Engineer: The target is a D-alanyl-D-alanine dipeptidase from Verrucomicrobiaceae: MMCLMLLVALPLPPRLAADDSKPAPPPSPTSFKPGHEFVEVSSMIPSIVISLPYATDQNFFKKRFYASNTCLLRRSVVDRLAAVQKELAAQGLGLKIWDGYRPRSVQYEFWKTLPDPNYVADPVKGSRHNRGAAVDLTLIDLMSGEELPMPTGYDDFTPKAAADFKLVSPEVLKNRTLLQEVMVKHGFVIFPSEWWHFDAKGWEEFPLENFSPEEYVKSQNGSQKSQAKTQEYKALNSPKN

The starting minibinder is: MSLAIRLELLERMFAQMRGSLSPETRRAMRELLRRLRDAVERDDRAAFREANSRFSAIFRASGGRPIH

Backbone model:
Amino acid sequence: MMCLMLLVALPLPPRLAADDSKPAPPPSPTSFKPGHEFVEVSSMIPSIVISLPYATDQNFFKKRFYASNTCLLRRSVVDRLAAVQKELAAQGLGLKIWDGYRPRSVQYEFWKTLPDPNYVADPVKGSRHNRGAAVDLTLIDLMSGEELPMPTGYDDFTPKAAADFKLVSPEVLKNRTLLQEVMVKHGFVIFPSEWWHFDAKGWEEFPLENFSPEEYVKSQNGSQKSQAKTQEYKALNSPKN
Amino acid sequence: MSLAIRLELLERMFAQMRGSLSPETRRAMRELLRRLRDAVERDDRAAFREANSRFSAIFRASGGRPIH
Repeated sequence: MMCLMLLVALPLPPRLAADDSKPAPPPSPTSFKPGHEFVEVSSMIPSIVISLPYATDQNFFKKRFYASNTCLLRRSVVDRLAAVQKELAAQGLGLKIWDGYRPRSVQYEFWKTLPDPNYVADPVKGSRHNRGAAVDLTLIDLMSGEELPMPTGYDDFTPKAAADFKLVSPEVLKNRTLLQEVMVKHGFVIFPSEWWHFDAKGWEEFPLENFSPEEYVKSQNGSQKSQAKTQEYKALNSPKN
Repeated sequence: MSLAIRLELLERMFAQMRGSLSPETRRAMRELLRRLRDAVERDDRAAFREANSRFSAIFRASGGRPIH
């Protein structure tokens, strides 16, 4: 039985928390290049709707992957979305975000569920979502909060989800075209297989990330106190605007 | 990961696709789903893998795309 001791390590005692089959997330990053810092989208764009199916069990996998409805994106990406939201608001419309920054570990959880490249993008290469540089979204009516009709729901794998799928009603075509045009105008790139998905132009420059959004926001609370003091100070000592 | 959970997801993929599939492709995928169900009942991972390999190839050939 000696050789089994080399092949079968004794199990470590469980942490004080319950038996944990999921490793702790890596530490939050502490610095970024200008425009690369992650920001909470709803803090920057209060009128935008955040509704993350992966923060619920109401998704394709029927499994919750996010601890909360916290949506992060790179600052330069959020600046572009703010311009999109402003233009849409002039038409009584707005954005609803279905996904933003997705930790790379969640991409591996998708893969673990369906380990087949025909179903889940290869987590070794990563997803543009893991860079905080891609967003999944749709249009809403700002007055009612209702989603505008689109070719499919979220995470539809069929050819109907393609950005150029032709067999759609005139209303659906109008709505999809509006979304595509306003997003492209403000520095996003259409993703051919998913009408809801847009990459920020230049997304290649943003590295893959694997930090917890919730832990990052907590770490920023100390920075937010410092930033709030700095913003208050700047407002007192600078011209209006 | 439970084979039954994976089967349930594949059945959802088929349900999403079936309206865009030819009758011949629908029949082929239904037959593969029957084989997958059989493999789940027997806890036969090799049979599951074999049937899924064919199912996922048809999914992709029919215009299915991976989740990004």

Analyst: Every structure and every effect on binding here is a computed prediction, not a measurement.

Engineer: How does the M13K/I67R candidate stack up against the starting design on predicted binding?

Analyst: Far behind it. Binder Met13 in helix 1 rests against target Phe60, Tyr119 and Phe157, while Ile67 in the binder's tail meets target Phe60, Phe61 and Phe110. With both made positively charged, no reliable pose emerges. Burying charge among these rings may be costly, though neither mutation is isolated.

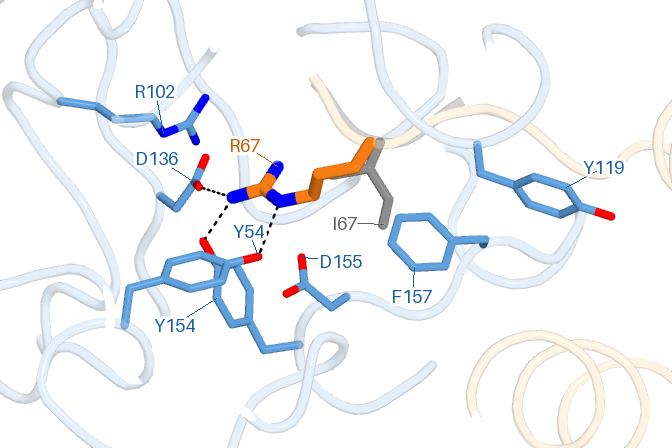
I67R is shown with the old side chain gray, the new one orange, and target residues including Tyr54, Arg102 and Phe157 blue. These views use one predicted model apiece and draw its polar contacts as dashes; some don't hold up in repeat predictions, and the text doesn't count them.

Engineer: Judge R6I/N52H: does predicted binding drop?

Analyst: Yes, sharply. Binder Arg6 in helix 1 hydrogen-bonds to the backbone of target Lys112 and Thr113, whereas isoleucine only grazes that stretch. In helix 3, binder His52 keeps the asparagine's bond to target Asp116 but not to Tyr119. Nearby, binder Ser56 loses its bonds to target Asn118, so the damage may be cumulative.

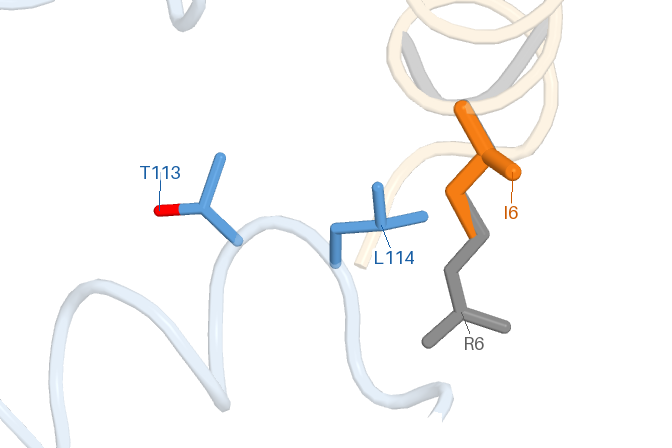
R6I is shown beside target Thr113 and Leu114, with the old binder laid onto the new pose.

Engineer: Quick question: is R12A/M13R predicted to bind better?

Analyst: No, it is predicted to bind worse. Alanine gives up binder Arg12's hydrogen bond to the target Phe60 backbone and its contact with target Lys62. Binder Arg13 keeps the methionine's aromatic neighbours and adds a bond to the target Tyr119 backbone, but that extra bond does not rescue the pair.

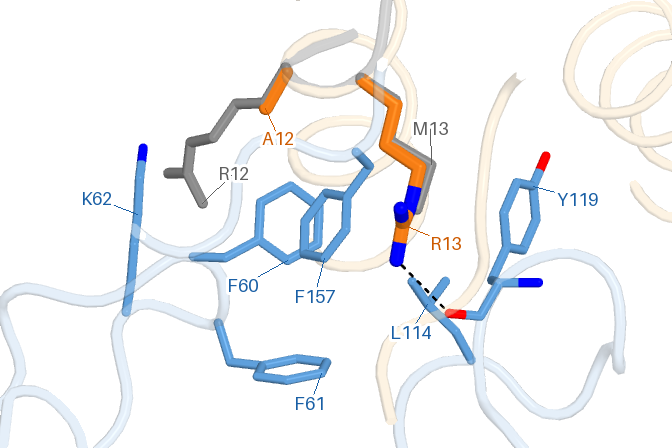
M13R and R12A are shown with target Phe60, Lys62, Tyr119 and Phe157.

Engineer: Where does R6Q/M13L stand against the best design so far?

Analyst: Roughly level in predicted binding, so the starting design stays. Binder Leu13 touches the same aromatic rings as methionine. Binder Gln6 still lies against target Leu114 but lacks the arginine's backbone bonds, which suggests those bonds are dispensable, at least alongside Leu13.

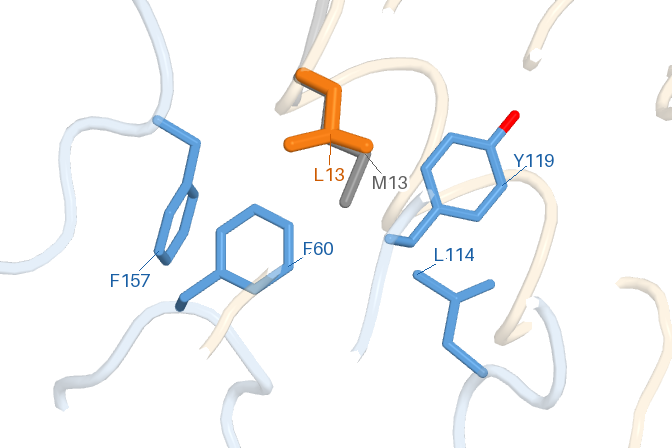
M13L is shown among target Phe60, Leu114, Tyr119 and Phe157.

Engineer: Does modelled binding drop with R12A/R60W?

Analyst: Yes, it drops. Binder Trp60 in helix 3 leans on target Asn118 as the arginine does, while binder Ala12 again loses the bond to the target Phe60 backbone. Both candidates containing R12A fall behind, which points toward a useful role for Arg12 without proving it.

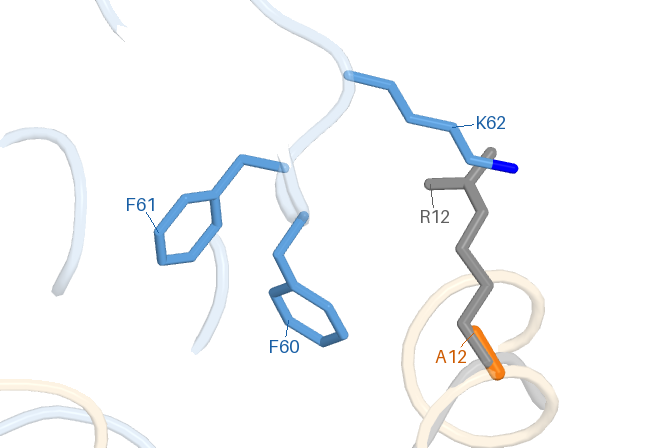
R12A is shown near target Phe60, Phe61 and Lys62.

Engineer: Does R6H/F59Y improve predicted binding?

Analyst: No, it comes out worse. Binder His6 retains only the contact with target Leu114. In helix 3, binder Phe59 spans target Asn118, Tyr119 and Phe157, but tyrosine keeps only Tyr119. Binder Met13 and Gln16 also lose touch with target Phe157, so poorer coverage of that ring may contribute.

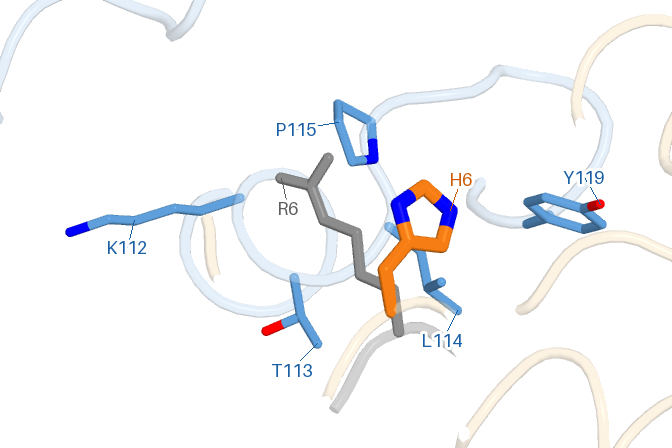
R6H is shown with target Lys112, Thr113, Leu114 and Pro115.

Engineer: How does S56Y/G63Q compare with the best design so far?

Analyst: Far behind in the prediction, with no dependable bound arrangement. Binder Ser56 sits close against a target loop, hydrogen-bonding to Asp116, Asn118 and Tyr119 through its side chain or backbone. Tyrosine is probably too bulky there. Binder Gly63 hardly meets the target, though replacing it could strain its own loop.

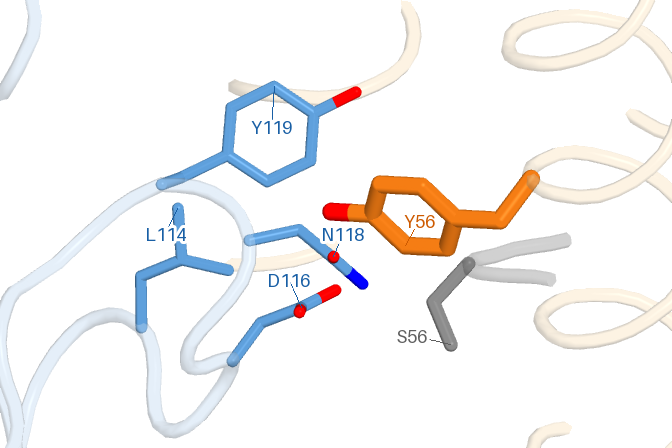
S56Y is shown beside target Asp116, Asn118 and Tyr119.

Engineer: Judge M13V/I67Y: is binding expected to fall?

Analyst: Yes, a long way. Binder Val13 keeps the methionine's partners. Binder Tyr67 preserves the backbone pairing with target Tyr119 and Ala121, but its side chain leaves target Phe60, Phe61 and Phe110 and hydrogen-bonds to Tyr54 and Tyr154. The new bonds may be a poor trade for that hydrophobic fit, and binder Arg6 and Asn52 lose bonds too.

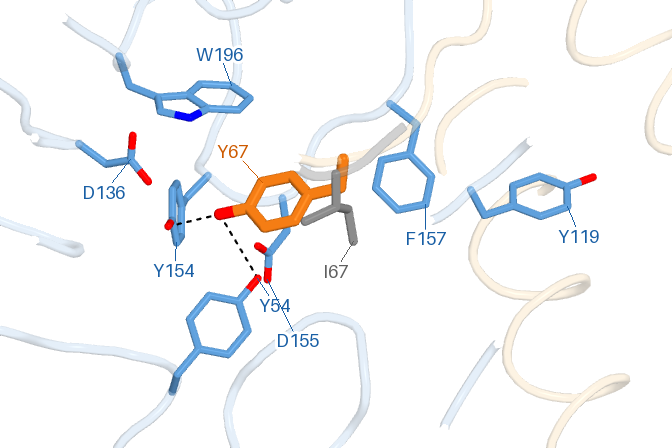
I67Y is shown among target Tyr54, Tyr154, Asp155, Phe157 and Trp196.

Engineer: Is F59W/H68N predicted to bind better?

Analyst: Yes, predicted binding goes up, and both mutations carry forward. Binder Trp59 stays against target Tyr119 and Phe157 and adds a hydrogen bond to the Asn118 backbone, which a phenylalanine ring cannot donate. The binder's terminal Asn68 keeps target Arg102 and Phe191 but sheds the histidine's other contacts. Tryptophan offers the readier explanation, but the credit belongs to the pair.

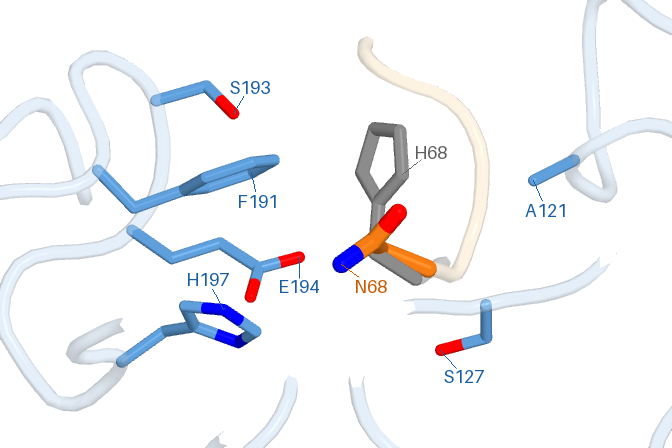
H68N is shown with target Ala121, Ser127, Phe191 and Glu194.

Engineer: How does M13L/R65H stack up against that new design?

Analyst: Ahead of it on predicted binding, so both are kept. Binder Leu13 still touches target Phe60 and Tyr119, and His65 in the binder's tail retains the backbone pairing with target Phe157. Those unchanged contacts don't explain the gain. Possibly it helps that binder Asn68 now bonds to target Glu194, and that binder Arg12 no longer crowds the like charge of target Lys62.

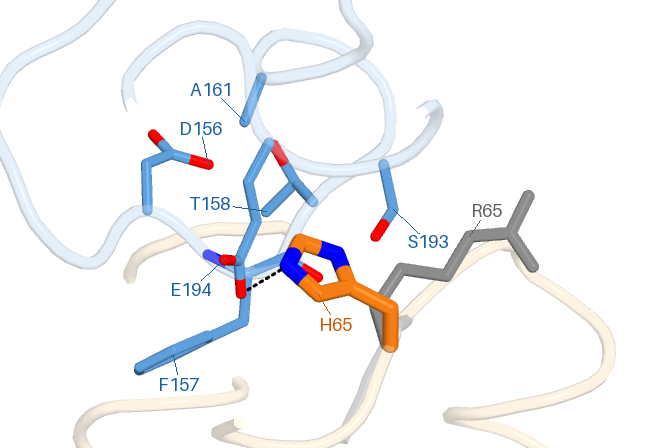
R65H is shown near target Phe157, Ser193 and Glu194.

Engineer: Does predicted binding drop with S56A/W59F?

Analyst: Yes, it drops. Binder Ala56 lacks the hydroxyl that bonds to target Asp116 and Asn118. Returning binder position 59 to phenylalanine also loses its contact with target Phe157. Either loss could matter.

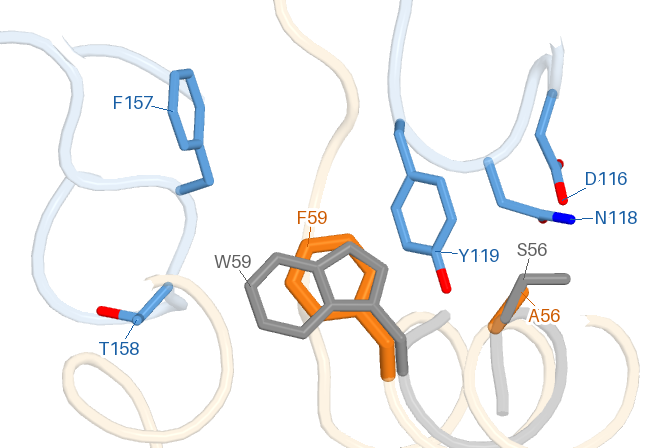
S56A and W59F are shown with target Asp116, Asn118, Tyr119 and Phe157.

Engineer: Quick question: does L13T/S56Y raise modelled binding?

Analyst: No, it is far worse, and the binder cannot be placed with confidence. Threonine puts a shorter, more polar side chain where binder Leu13 meets target Phe60 and Tyr119. Tyrosine at binder position 56 again accompanies an uncertain pose, consistent with too little room there.

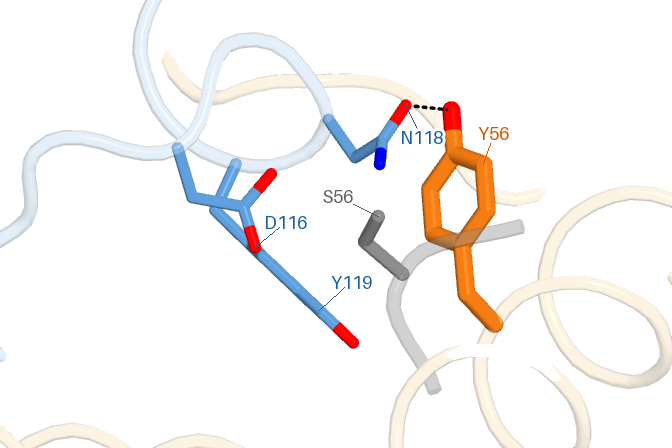
S56Y is shown against target Asp116, Asn118 and Tyr119.

Engineer: Where does L9E/S56A land relative to the best design so far?

Analyst: Far behind on predicted binding. Binder Leu9 in helix 1 nestles among target Phe60, Phe61, Thr113 and Leu114, a largely greasy patch that glutamate merely brushes, probably because its charge prefers water. Binder Ala56 also forfeits the serine's hydrogen bonds, so separate parts of the interface suffer together.

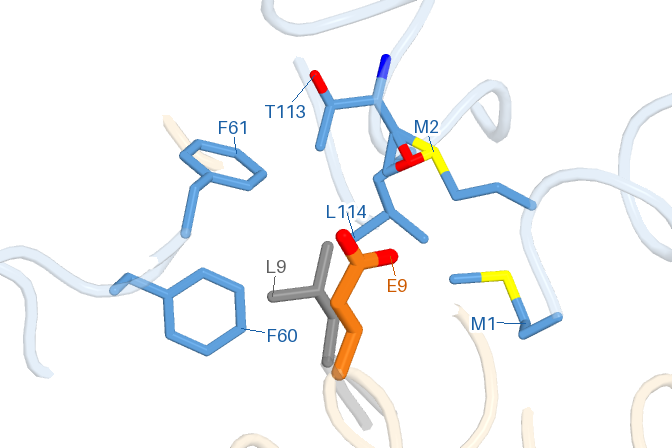
L9E is shown with target Phe60, Phe61, Thr113 and Leu114.

Engineer: Judge L9V/F55I: does computed binding drop?

Analyst: No, it holds about steady, and neither mutation is adopted. Binder Val9 loses target Phe61 but keeps the rest of the patch, suggesting that a smaller hydrophobic residue can serve. Binder position 55 in helix 3 only skims target Tyr119 with either side chain.

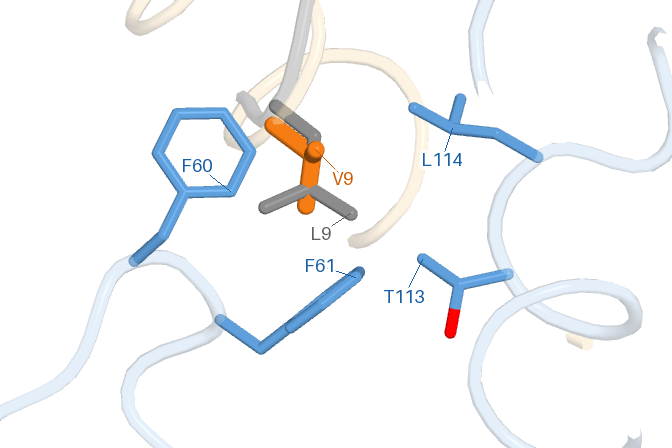
L9V is shown beside target Phe60, Phe61, Thr113 and Leu114.

Engineer: Is S20L/I67L expected to bind better?

Analyst: Yes, expected binding rises, and this becomes the best design so far. Binder Ser20 in helix 1 has no consistent partner, whereas leucine reaches target Pro159 and Lys160, plausibly extending the buried surface. Binder Leu67 gives up target Phe60 and Val120 but keeps Phe61, Phe110, Phe157 and the backbone pairing. Their contributions cannot be separated.

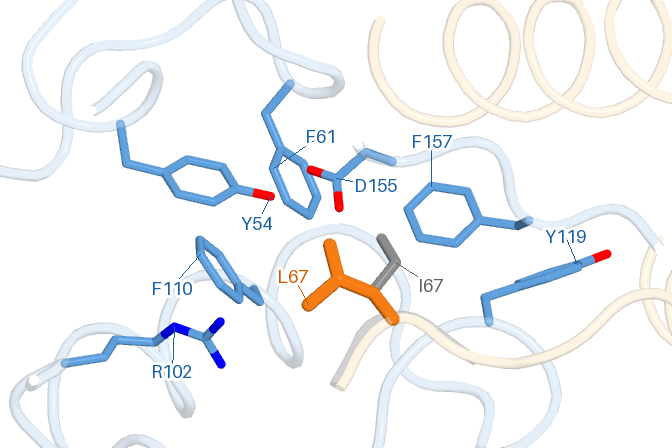
I67L is shown among target Phe61, Phe110, Tyr119 and Phe157.

Engineer: How does L10I/S56T stack up against that?

Analyst: Behind it in the prediction. Binder Ile10 in helix 1 touches target Tyr119 as leucine does. Binder Thr56 keeps a bond to target Asn118 but loses the one to Asp116 and those from its own backbone, and binder Trp59 loses its hold on target Asn118. Even an added methyl group may disturb this close fit.

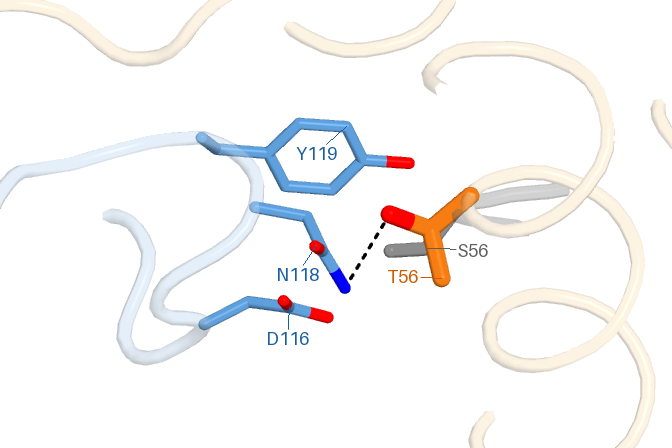
S56T is shown with target Asp116, Asn118 and Tyr119.

Engineer: Does predicted binding fall with W59D/P66H?

Analyst: Yes, steeply, leaving no trustworthy pose. Aspartate replaces the binder Trp59 ring that covers target Tyr119 and Phe157 with a small charged group. Binder Pro66 lies against target Tyr119 and Val120 and may stiffen the tail for backbone pairing, so its loss could also hurt.

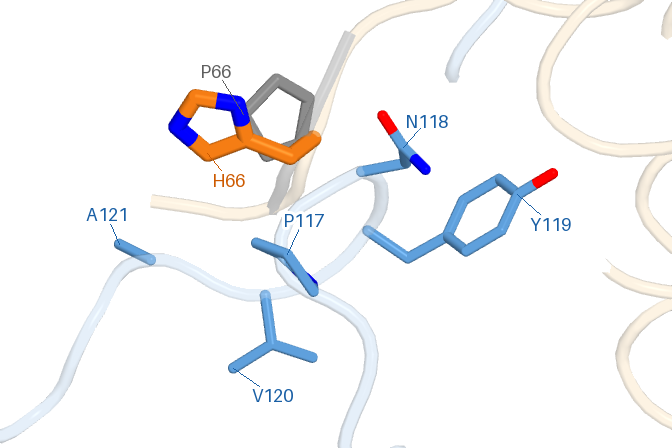
P66H is shown near target Tyr119, Val120 and Ala121.

Engineer: Which design is best overall?

Analyst: The one carrying M13L/S20L/W59 in place of Phe59/R65H/I67L/H68N, that is, the successive pairs F59W/H68N, M13L/R65H and S20L/I67L. It is predicted to bind far better than the start, with a confidently modelled interface: MSLAIRLELLERLFAQMRGLLSPETRRAMRELLRRLRDAVERDDRAAFREANSRFSAIWRASGGHPLN

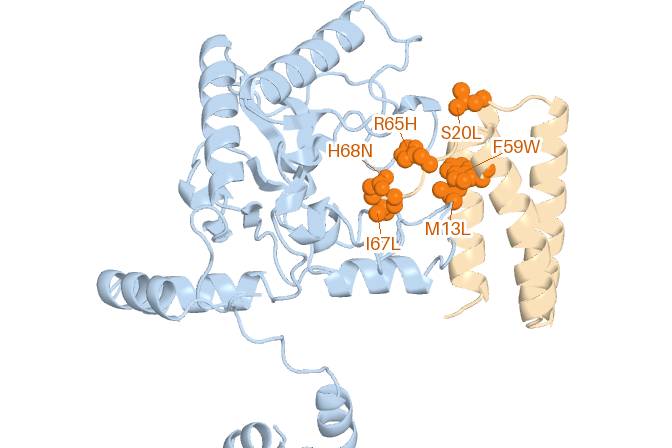
The whole final complex is shown with the target pale blue, the binder pale orange and the side chains that differ from the start as orange spheres.

Engineer: What does this target want from a binder?

Analyst: The predictions favor a hydrophobic face on helix 1, with binder Leu9, Leu10 and Leu13 covering the patch around target Phe60 and Tyr119, and binder Leu20 reaching target Pro159 and Lys160. Binder Arg12 seems worth keeping for its bond to the target backbone, while binder Arg6 can give way to glutamine in at least one setting.

Against the target loop from Asp116 to Tyr119, they favor binder Asn52, a small hydrogen-bonding serine at 56, and tryptophan at 59 as both ring and donor. In the binder's tail, they favor His65, Pro66, an aliphatic residue such as leucine at 67, and Asn68, with backbone pairing to target Phe157, Tyr119 and Ala121 intact.

They disfavor candidates with charge at binder positions 9, 13, 59 or 67, tyrosine at 67, or alanine, threonine or tyrosine at 56. Because the mutations come in pairs, each single-position preference remains an inference.